The target was large ribosomal subunit protein uL29 from Planctomycetota: MKTKELRDLTDDDLQQILDDTCRRLFELRVQAQAERLDAPSELLRSRKLIARIKTVQREKELAHGTVAETNDDESVATAVENGGQE

The starting antibody Fv, numbered sequentially along each chain, was: VH: EVQLVESGGGLVKPGGSLRLSCAASGFLFSVEWMHWVRQTPEKRLEWVATINVRGKDKYFPDSVKGRFTISRDNAKNSLYLQMNSLRAEDTAVYYCARDLDFDDDDTEFTLPVWGQGTTVTVSS VL: DIVMTQTPLSLSVTPGQPASISCKSSQRLLSSSGNISLNWYLQKPGQSPQLLIYYASNRASGVPDRFSGSGSGTDFTLKISRVEAEDVGVYYCMQSLNTRLTFGGGTKVEIK

Computed backbone of the complex, before any changes:
């Protein structure tokens, strides 16, 4: 799954793929310890996919936070300076 | 263990139809692009079809476009190739192949994992 | 479609000696993302193809370091520094530029 495909997903779909991939990673780690399986490429791919999903989730959060919120530190400081004589 | 197992091959007359299946296991099928590649009796490798993770985007060479379609069922970890209007030149061993992303944002295909193949013979 | 031409058609090599296989494309294989869309496969007798080299020069997981790929533009080379008995089979190059895949005609490698 490519990063641009991840960006086109809804937040819910993206979270579902994250949960599925984390479950898969856990299964692979259990198999590797119990059976000494040589599947390092599958472990690496799962970690990389999880990292890409988290990156996209953070991008969506920052974009939403930037549009939805004023700069809290500067807004609070400005509001306190302007209205805080009360 | 990563496995791809093709089935559905057989002998079919020209103009006939056949549906190939590929059963996937050992990896998260729903997040991988999948391909079909065939090997002719002359041992040439020919790409046949590609499908993206959600099954919306499908790609074909001109030689099979309009006659073949590719589909997937992510709940069943299965990939399909529907072959219609079959011709003698479609005779081949058909492989399904998994695409893997070796660089995070690459869109080019590398096909590191192939199944064992299923044989299709188109003959009168 | 992009035509991939491999030479030689066959190669007979003494064990421990080097081998070199050429693949030429009818167009440049540099993608808009900057990757060279050229891969190499080995099909051993009775087996499916296995990936050796991706993006012209990167070894796939588990591929020994005696295999190396090089080239750019339209001219590409697969080298085996010391051929071993398990390297016998047919080698194919493949390009996947613009979501259209084409393979070379194959190079059969045998041991003398």
């Amino acid at each position: 799954m490519k990063t641009k495909e991840l960006r086109d997903l809804t937040d819910d779909d993206l979270q579902q793929i994250l949960d599925d991939t984390c479950r898969r990673l856990f299964e692979l780690r259990v198999q590797a310890q119990a059976e000494r399986l040589d599947a390092p490429s599958e472990l690496l791919r799962s970690r990389k996919l999880i990292a890409r999903i988290k990156t996209v989730q953070r991008e969506k959060e920052l974009a939403h936070g930037t549009v939805a919120e004023t700069n809290d530190d500067e807004s609070v400081a400005t509001a306190v300076e302007n209205g805080g004589q009360e | 263990e990563v496995q791809l197992v093709e089935s559905g091959g057989g002998l079919v007359k020209p103009g006939g139809s056949l549906r190939l299946s590929c059963a996937a296991s050992g990896f998260l099928f729903s997040v991988e692009w999948m391909h079909w590649v065939r090997q002719t009796p002359e041992k040439r490798l020919e790409w046949v079809a590609t499908i993206n993770v959600r099954g919306k985007d499908k790609y074909f060479p001109d030689s099979v476009k309009g006659r073949f379609t590719i589909s997937r069922d992510n709940a069943k970890n299965s990939l399909y190739l529907q072959m219609n209007s079959l011709r003698a030149e479609d005779t081949a061993v058909y492989y399904c192949a998994r695409d893997l992303d070796f660089d995070d944002d690459d869109t080019e295909f590398t096909l590191p994992v192939w199944g064992q193949g299923t044989t299709v013979t188109v003959s009168s | 479609d992009i035509v991939m031409t491999q030479t030689p058609l066959s190669l007979s090599v003494t064990p421990g000696q080097p081998a070199s296989i050429s693949c030429k494309s009818s167009q440049r294989l540099l993608s808009s993302s900057g990757n060279i869309s050229l891969n190499w496969y080995l099909q051993k007798p009775g087996q499916s193809p296995q990936l050796l080299i991706y993006y012209a020069s990167n070894r796939a997981s588990g591929v020994p370091d005696r295999f190396s790929g090089s080239g750019s533009g339209t001219d590409f080379t697969l080298k085996i520094s010391r051929v071993e008995a398990e390297d016998v089979g047919v080698y194919y190059c493949m390009q996947s530029l613009n979501t259209r895949l084409t393979f070379g005609g194959g190079t059969k490698v045998e041991i003398k």

Nothing was measured in a lab, so every structure and outcome here is a computational prediction.

## Mutant 1: VH V31T/R98L/D101E

VH V31 packed against target M1 and L49, VH R98 formed a salt bridge with target E42, and VH D101 made only glancing contacts. This variant was dropped, with worse predicted binding than the start. It could not be placed reliably on the target, and no single replacement could be blamed.

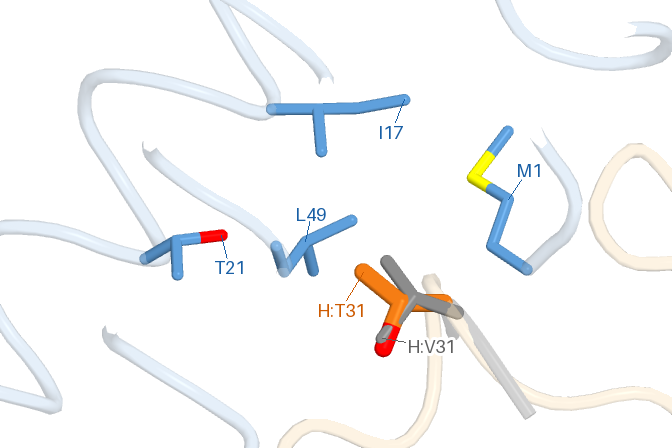
VH V31T near target M1, I17, T21 and L49, with the old side chain gray, the new one orange and target residues blue. In every panel, a dashed line is a polar contact in that particular model; a bond that most other predictions lack is treated as absent in the text.

## Mutant 2: VH L100Y/D101L and VL S31Q

VH L100 rested against target R45, VH D101 grazed target M1, K2, R45 and R52, and VL S31 had no consistent contact. The modelled complex was likely looser than with the parent sequence, still the starting design. Its geometry was uncertain, though losing an acid beside several basic residues may have contributed.

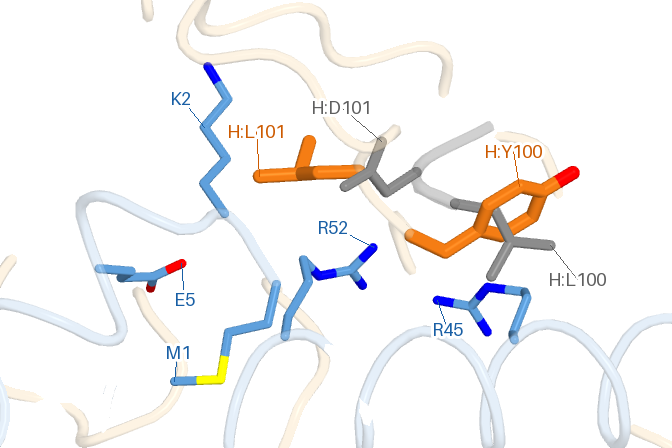
VH L100Y/D101L near target M1, K2, E5, R45 and R52.

## Mutant 3: VH D104P

VH D104, in CDR-H3, lay against target R52. With proline, predicted affinity increased, and this became the parent sequence. VH P104 kept that packing and added a backbone-to-backbone hydrogen bond with target T3, while VH D101 gained a hydrogen bond to the backbone of target M1. Proline restricts backbone rotation, so it probably held the loop in a shape suited to the target's N-terminus.

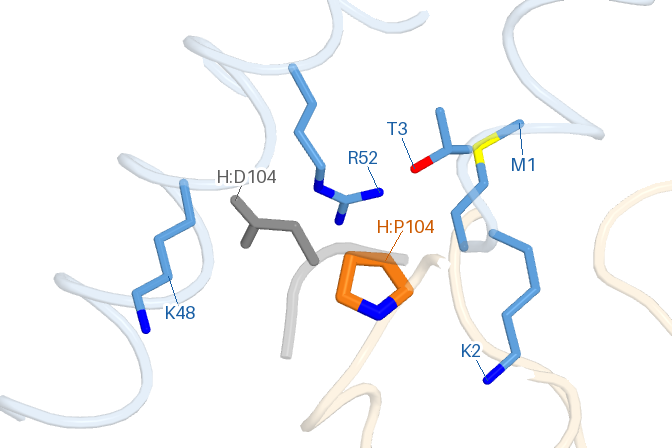
VH D104P near target M1, K2, T3, K48 and R52.

## Mutant 4: VH L28T/E108S and VL T99Y

VH L28 packed against target D20 and T21, VH E108 had a backbone hydrogen bond to target K2, and VL T99 made no lasting contact. The variant brought no predicted gain or loss and was set aside. VH T28 only brushed target R24, VH S108 kept the backbone bond, and VL Y99 remained unengaged. The leucine's packing therefore seemed dispensable.

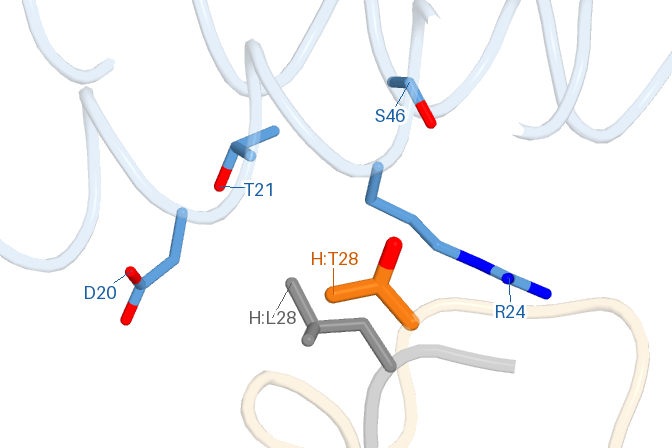
VH L28T near target D20, T21, R24 and S46.

## Mutant 5: VH V31S

VH V31, in CDR-H1, touched target M1 and L49 and shared a backbone hydrogen bond with that methionine. The complex bearing serine was predicted to be looser than with the parent sequence. The hydrogen bond survived, but both packing contacts disappeared, as did that between VH W33 and target K2. Serine was probably too small and polar for this hydrophobic patch.

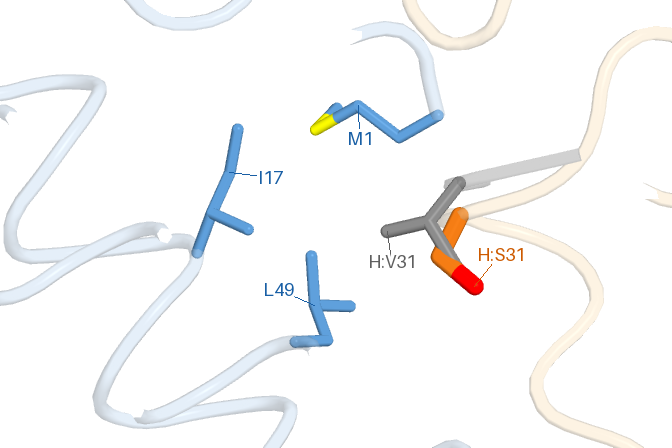
VH V31S near target M1, I17 and L49.

## Mutant 6: VH F27E/W33Y/N52K

VH W33 and N52 both hydrogen-bonded to target E5, with the tryptophan also lying against target K2 and E5. VH F27 skimmed target R24 and E42. After these replacements, predicted affinity fell sharply. No dependable pose emerged, so disruption around target E5 was only a plausible explanation.

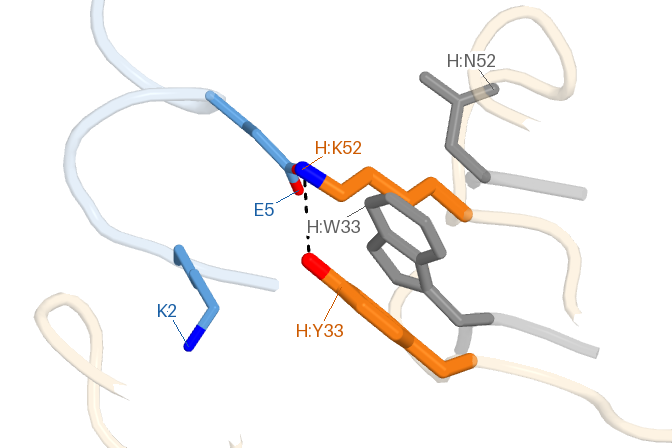
VH W33Y/N52K near target K2 and E5.

## Mutant 7: VH R98S/D99N/D103I

VH R98 paired with target E42, close to the like-charged target R45, while VH D99 and D103 lightly touched target K2. This variant was dropped for far worse predicted binding. Removing three charges from CDR-H3 may have spoiled its electrostatic fit, but the placement was too uncertain to tell.

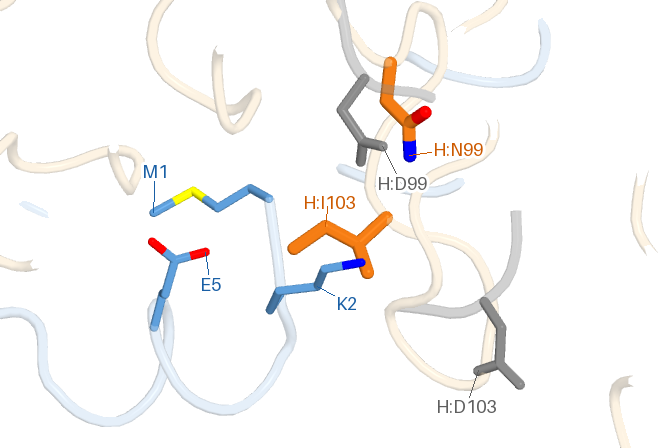
VH D99N/D103I laid onto the earlier design's pose, near target M1, K2 and E5.

## Mutant 8: VH P104S

VH P104 had a backbone bond with target T3 and sat against target R52. The serine complex was likely looser than with the parent sequence, according to the prediction. VH S104 lost both interactions and merely grazed target K2 and T3. Serine and aspartate both trailed proline, suggesting that loop shape mattered more than simply removing a charge.

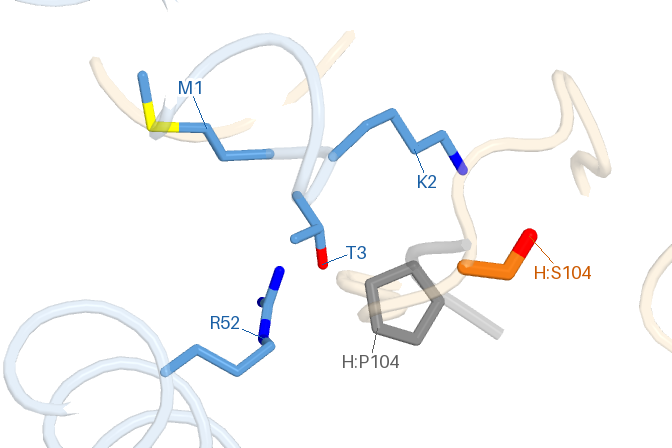
VH P104S near target M1, K2, T3 and R52.

## Mutant 9: VH F27E/R98Y/P104D

VH F27 had marginal contact with target R24 and E42, VH R98 bridged to target E42, and VH P104 engaged target T3 and R52. Computed affinity decreased steeply, and no reliable arrangement was found. Restoring aspartate undid a favorable replacement, but the other two changes could also have contributed.

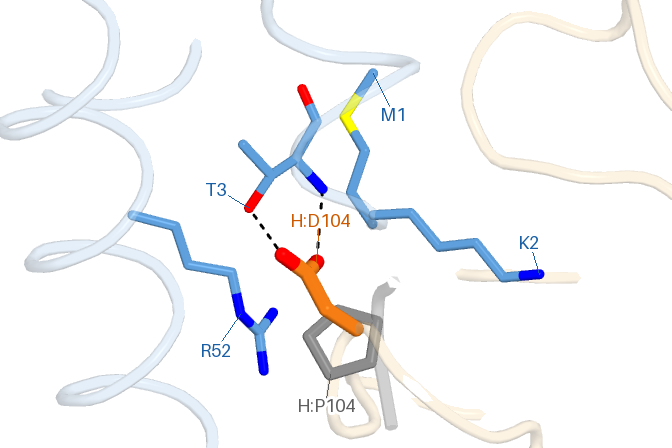
VH P104D near target M1, K2, T3 and R52.

## Mutant 10: VH G26N

VH G26, in CDR-H1, hydrogen-bonded through its backbone to target R24. The variant was predicted to bind about equally well, so the parent sequence stayed. Asparagine kept that bond, which presumably needed no particular side chain. Elsewhere, VH L28 gained packing with target R24, while VH W33 and V53 lost theirs with target K2 and E5, respectively.

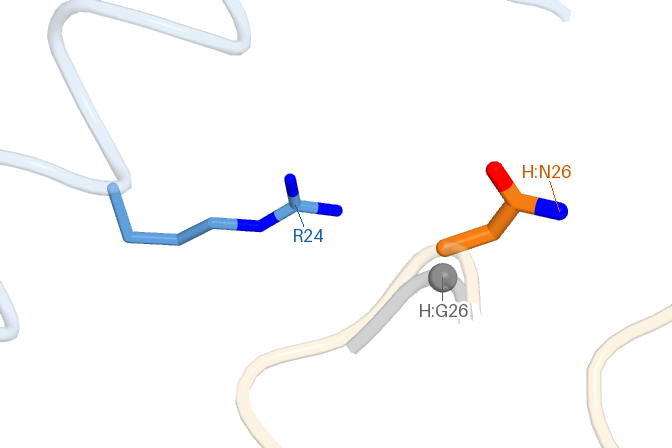
VH G26N near target R24.

## Mutant 11: VH D101W

VH D101 packed against target M1, hydrogen-bonded to its backbone and formed a salt bridge with target K2. The modelled complex was likely far looser than with the parent sequence. It had no trustworthy pose, but a bulky, neutral indole cannot replace a carboxylate's charge pairing and may also have crowded the site.

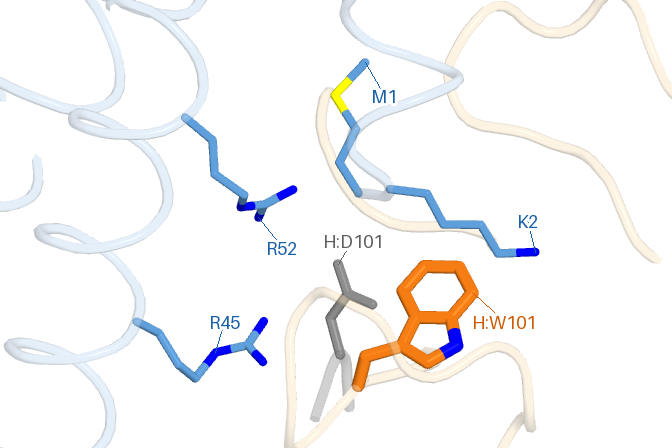
VH D101W near target M1, K2, R45 and R52.

## Mutant 12: VH P112E

VH P112, near the end of CDR-H3, had no steady partner on the target. With glutamate, predicted affinity rose, and the replacement was carried forward. VH E112 formed a salt bridge with target R45, as did VH E32, while VH V2 settled against target E42. Pairing with the arginine apparently outweighed repulsion from target E42 and contacts lost by VH L100, D105 and E108.

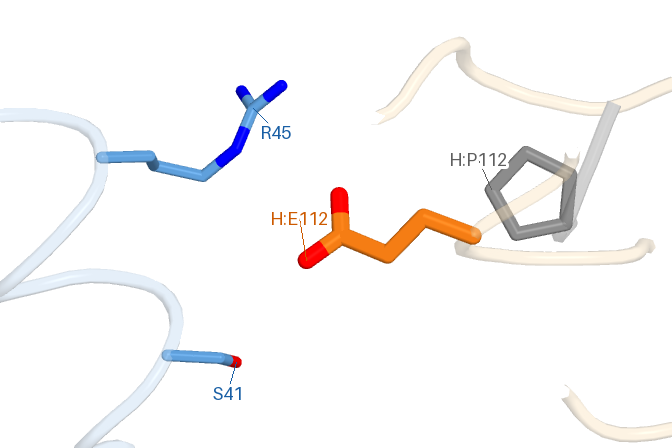
VH P112E near target S41 and R45.

## Mutant 13: VH D101N

In the new parent sequence, VH D101 formed salt bridges with target K2 and R52, plus hydrogen bonds to target M1 and R52. The variant was dropped because predicted binding weakened. VH N101 retained only packing against target M1. Asparagine is about the size of aspartate but neutral, which pointed to charge as the important property.

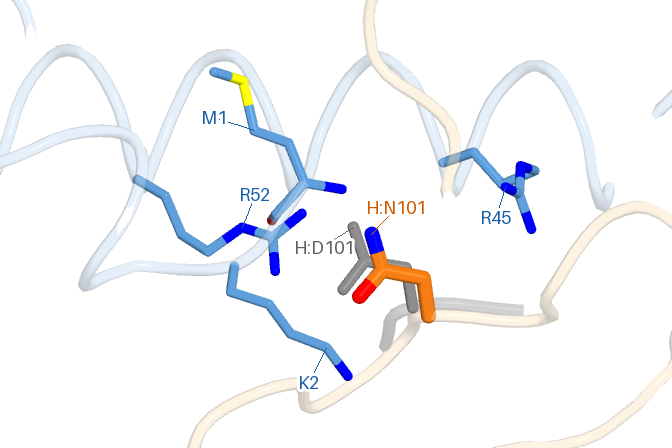
VH D101N near target M1, K2, R45 and R52.

## Mutant 14: VH G26Y/F102Y/D105Y

VH G26 bonded to target R24, VH F102 packed against target L44 and K48, and VH D105 scarcely reached target T3. The complex was predicted to be tighter, and this became the parent sequence. VH Y26 kept the backbone bond, VH Y102 traded its packing for a backbone hydrogen bond to target R52, and VH Y105 lay against target T3. Either new contact could have helped, but this mutant did not separate the three replacements.

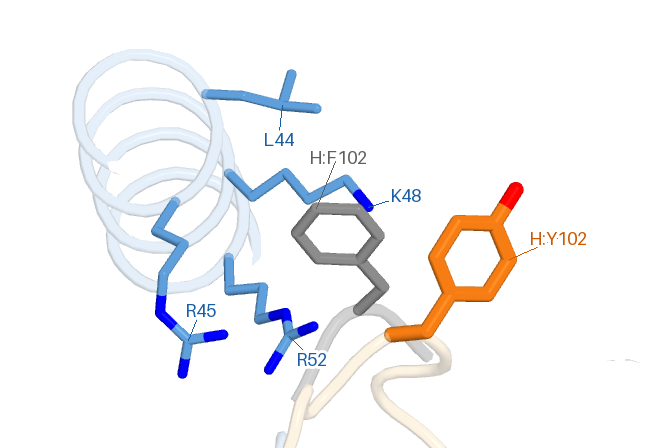
VH F102Y near target L44, R45, K48 and R52.

## Mutant 15: VH D101N with the tyrosines

VH D101 still bridged target K2 and R52 and bonded to the backbone of target M1. With asparagine, expected affinity again decreased. VH N101 hydrogen-bonded to target K2 and kept its backbone bond to target R52, but lost both salt bridges and the bond to target M1. Neutral hydrogen bonding seemed a poor substitute for charge.

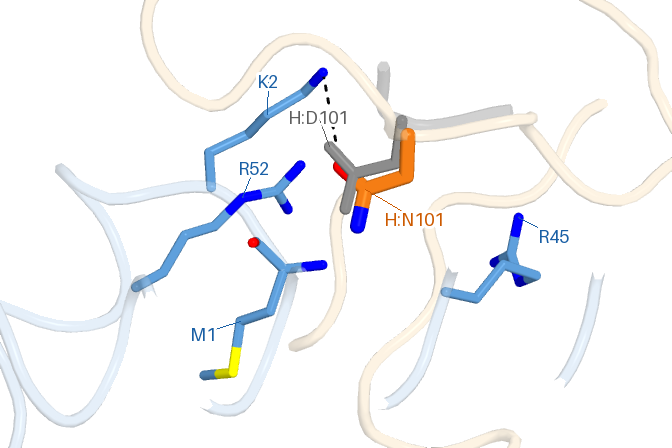
VH D101N beside target M1, K2, R45 and R52.

## Mutant 16: VH D99S

VH D99 contacted the target through a backbone hydrogen bond to target R45. The variant was discarded, with much worse predicted binding. Serine kept that bond, yet VH D101 lost its links to target M1 and K2, and VH N52 lost its bond to target E5. The aspartate may therefore have worked indirectly, organizing nearby residues around the target's N-terminus.

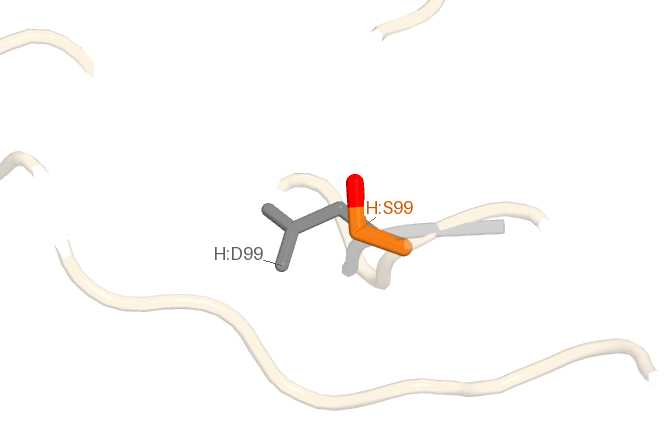
VH D99S, with no target residue close enough to be drawn.

## Mutant 17: VH Y26G

VH Y26 used its backbone to bond with target R24. The modelled complex bearing glycine was likely no different, and the parent sequence was retained. The bond persisted, suggesting that the gain in mutant 14 came from VH F102Y, VH D105Y or both.

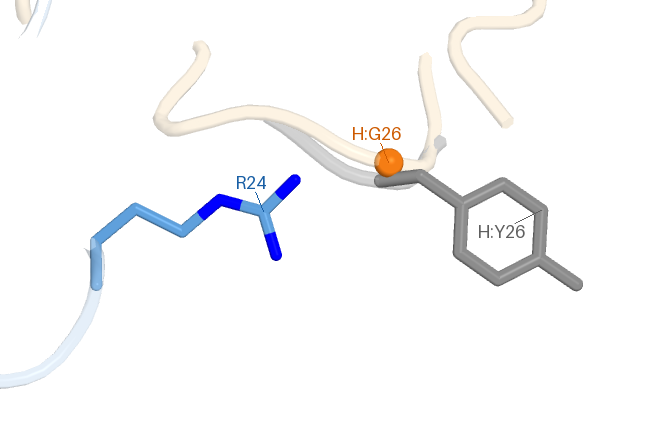
VH Y26G near target R24.

## What this target wants

The best design was mutant 14, carrying VH G26Y/F102Y/D104P/D105Y/P112E. Its predicted binding was far better than the start's, although its modelled interface was only moderately confident.

Its sequence was: VH: EVQLVESGGGLVKPGGSLRLSCAASYFLFSVEWMHWVRQTPEKRLEWVATINVRGKDKYFPDSVKGRFTISRDNAKNSLYLQMNSLRAEDTAVYYCARDLDYDPYDTEFTLEVWGQGTTVTVSS VL: DIVMTQTPLSLSVTPGQPASISCKSSQRLLSSSGNISLNWYLQKPGQSPQLLIYYASNRASGVPDRFSGSGSGTDFTLKISRVEAEDVGVYYCMQSLNTRLTFGGGTKVEIK

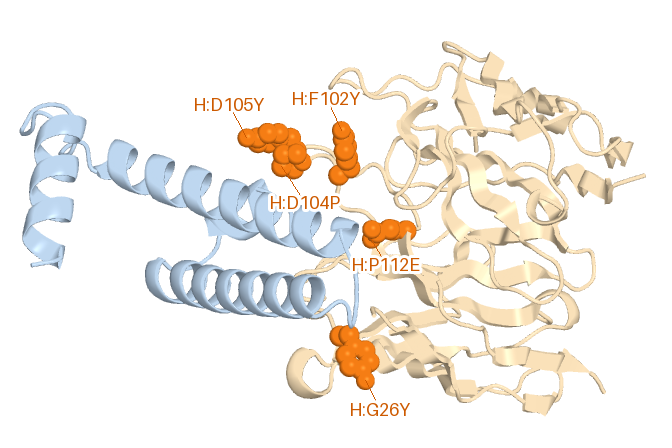
The final complex, with the target pale blue, the binder pale orange and side chains that differ from the start as orange spheres.

The predictions favored an acidic CDR-H3 facing the target's basic residues, with aspartate at VH 101 for target K2 and R52, glutamate at VH 112 for target R45, and aspartate at VH 99 in apparent support. They also favored proline at VH 104, tyrosines at VH 102 and 105 (tested only together), and hydrophobic valine at VH 31 against target M1 and L49. VH 26 tolerated glycine, asparagine and tyrosine.

The predictions argued against neutralizing VH D99 or D101, adding bulk at VH 101, or putting serine at VH 31 or 104. They also supported keeping VH W33 and N52 for target E5 and VH R98 for target E42, though less firmly, since those residues were only replaced in combinations.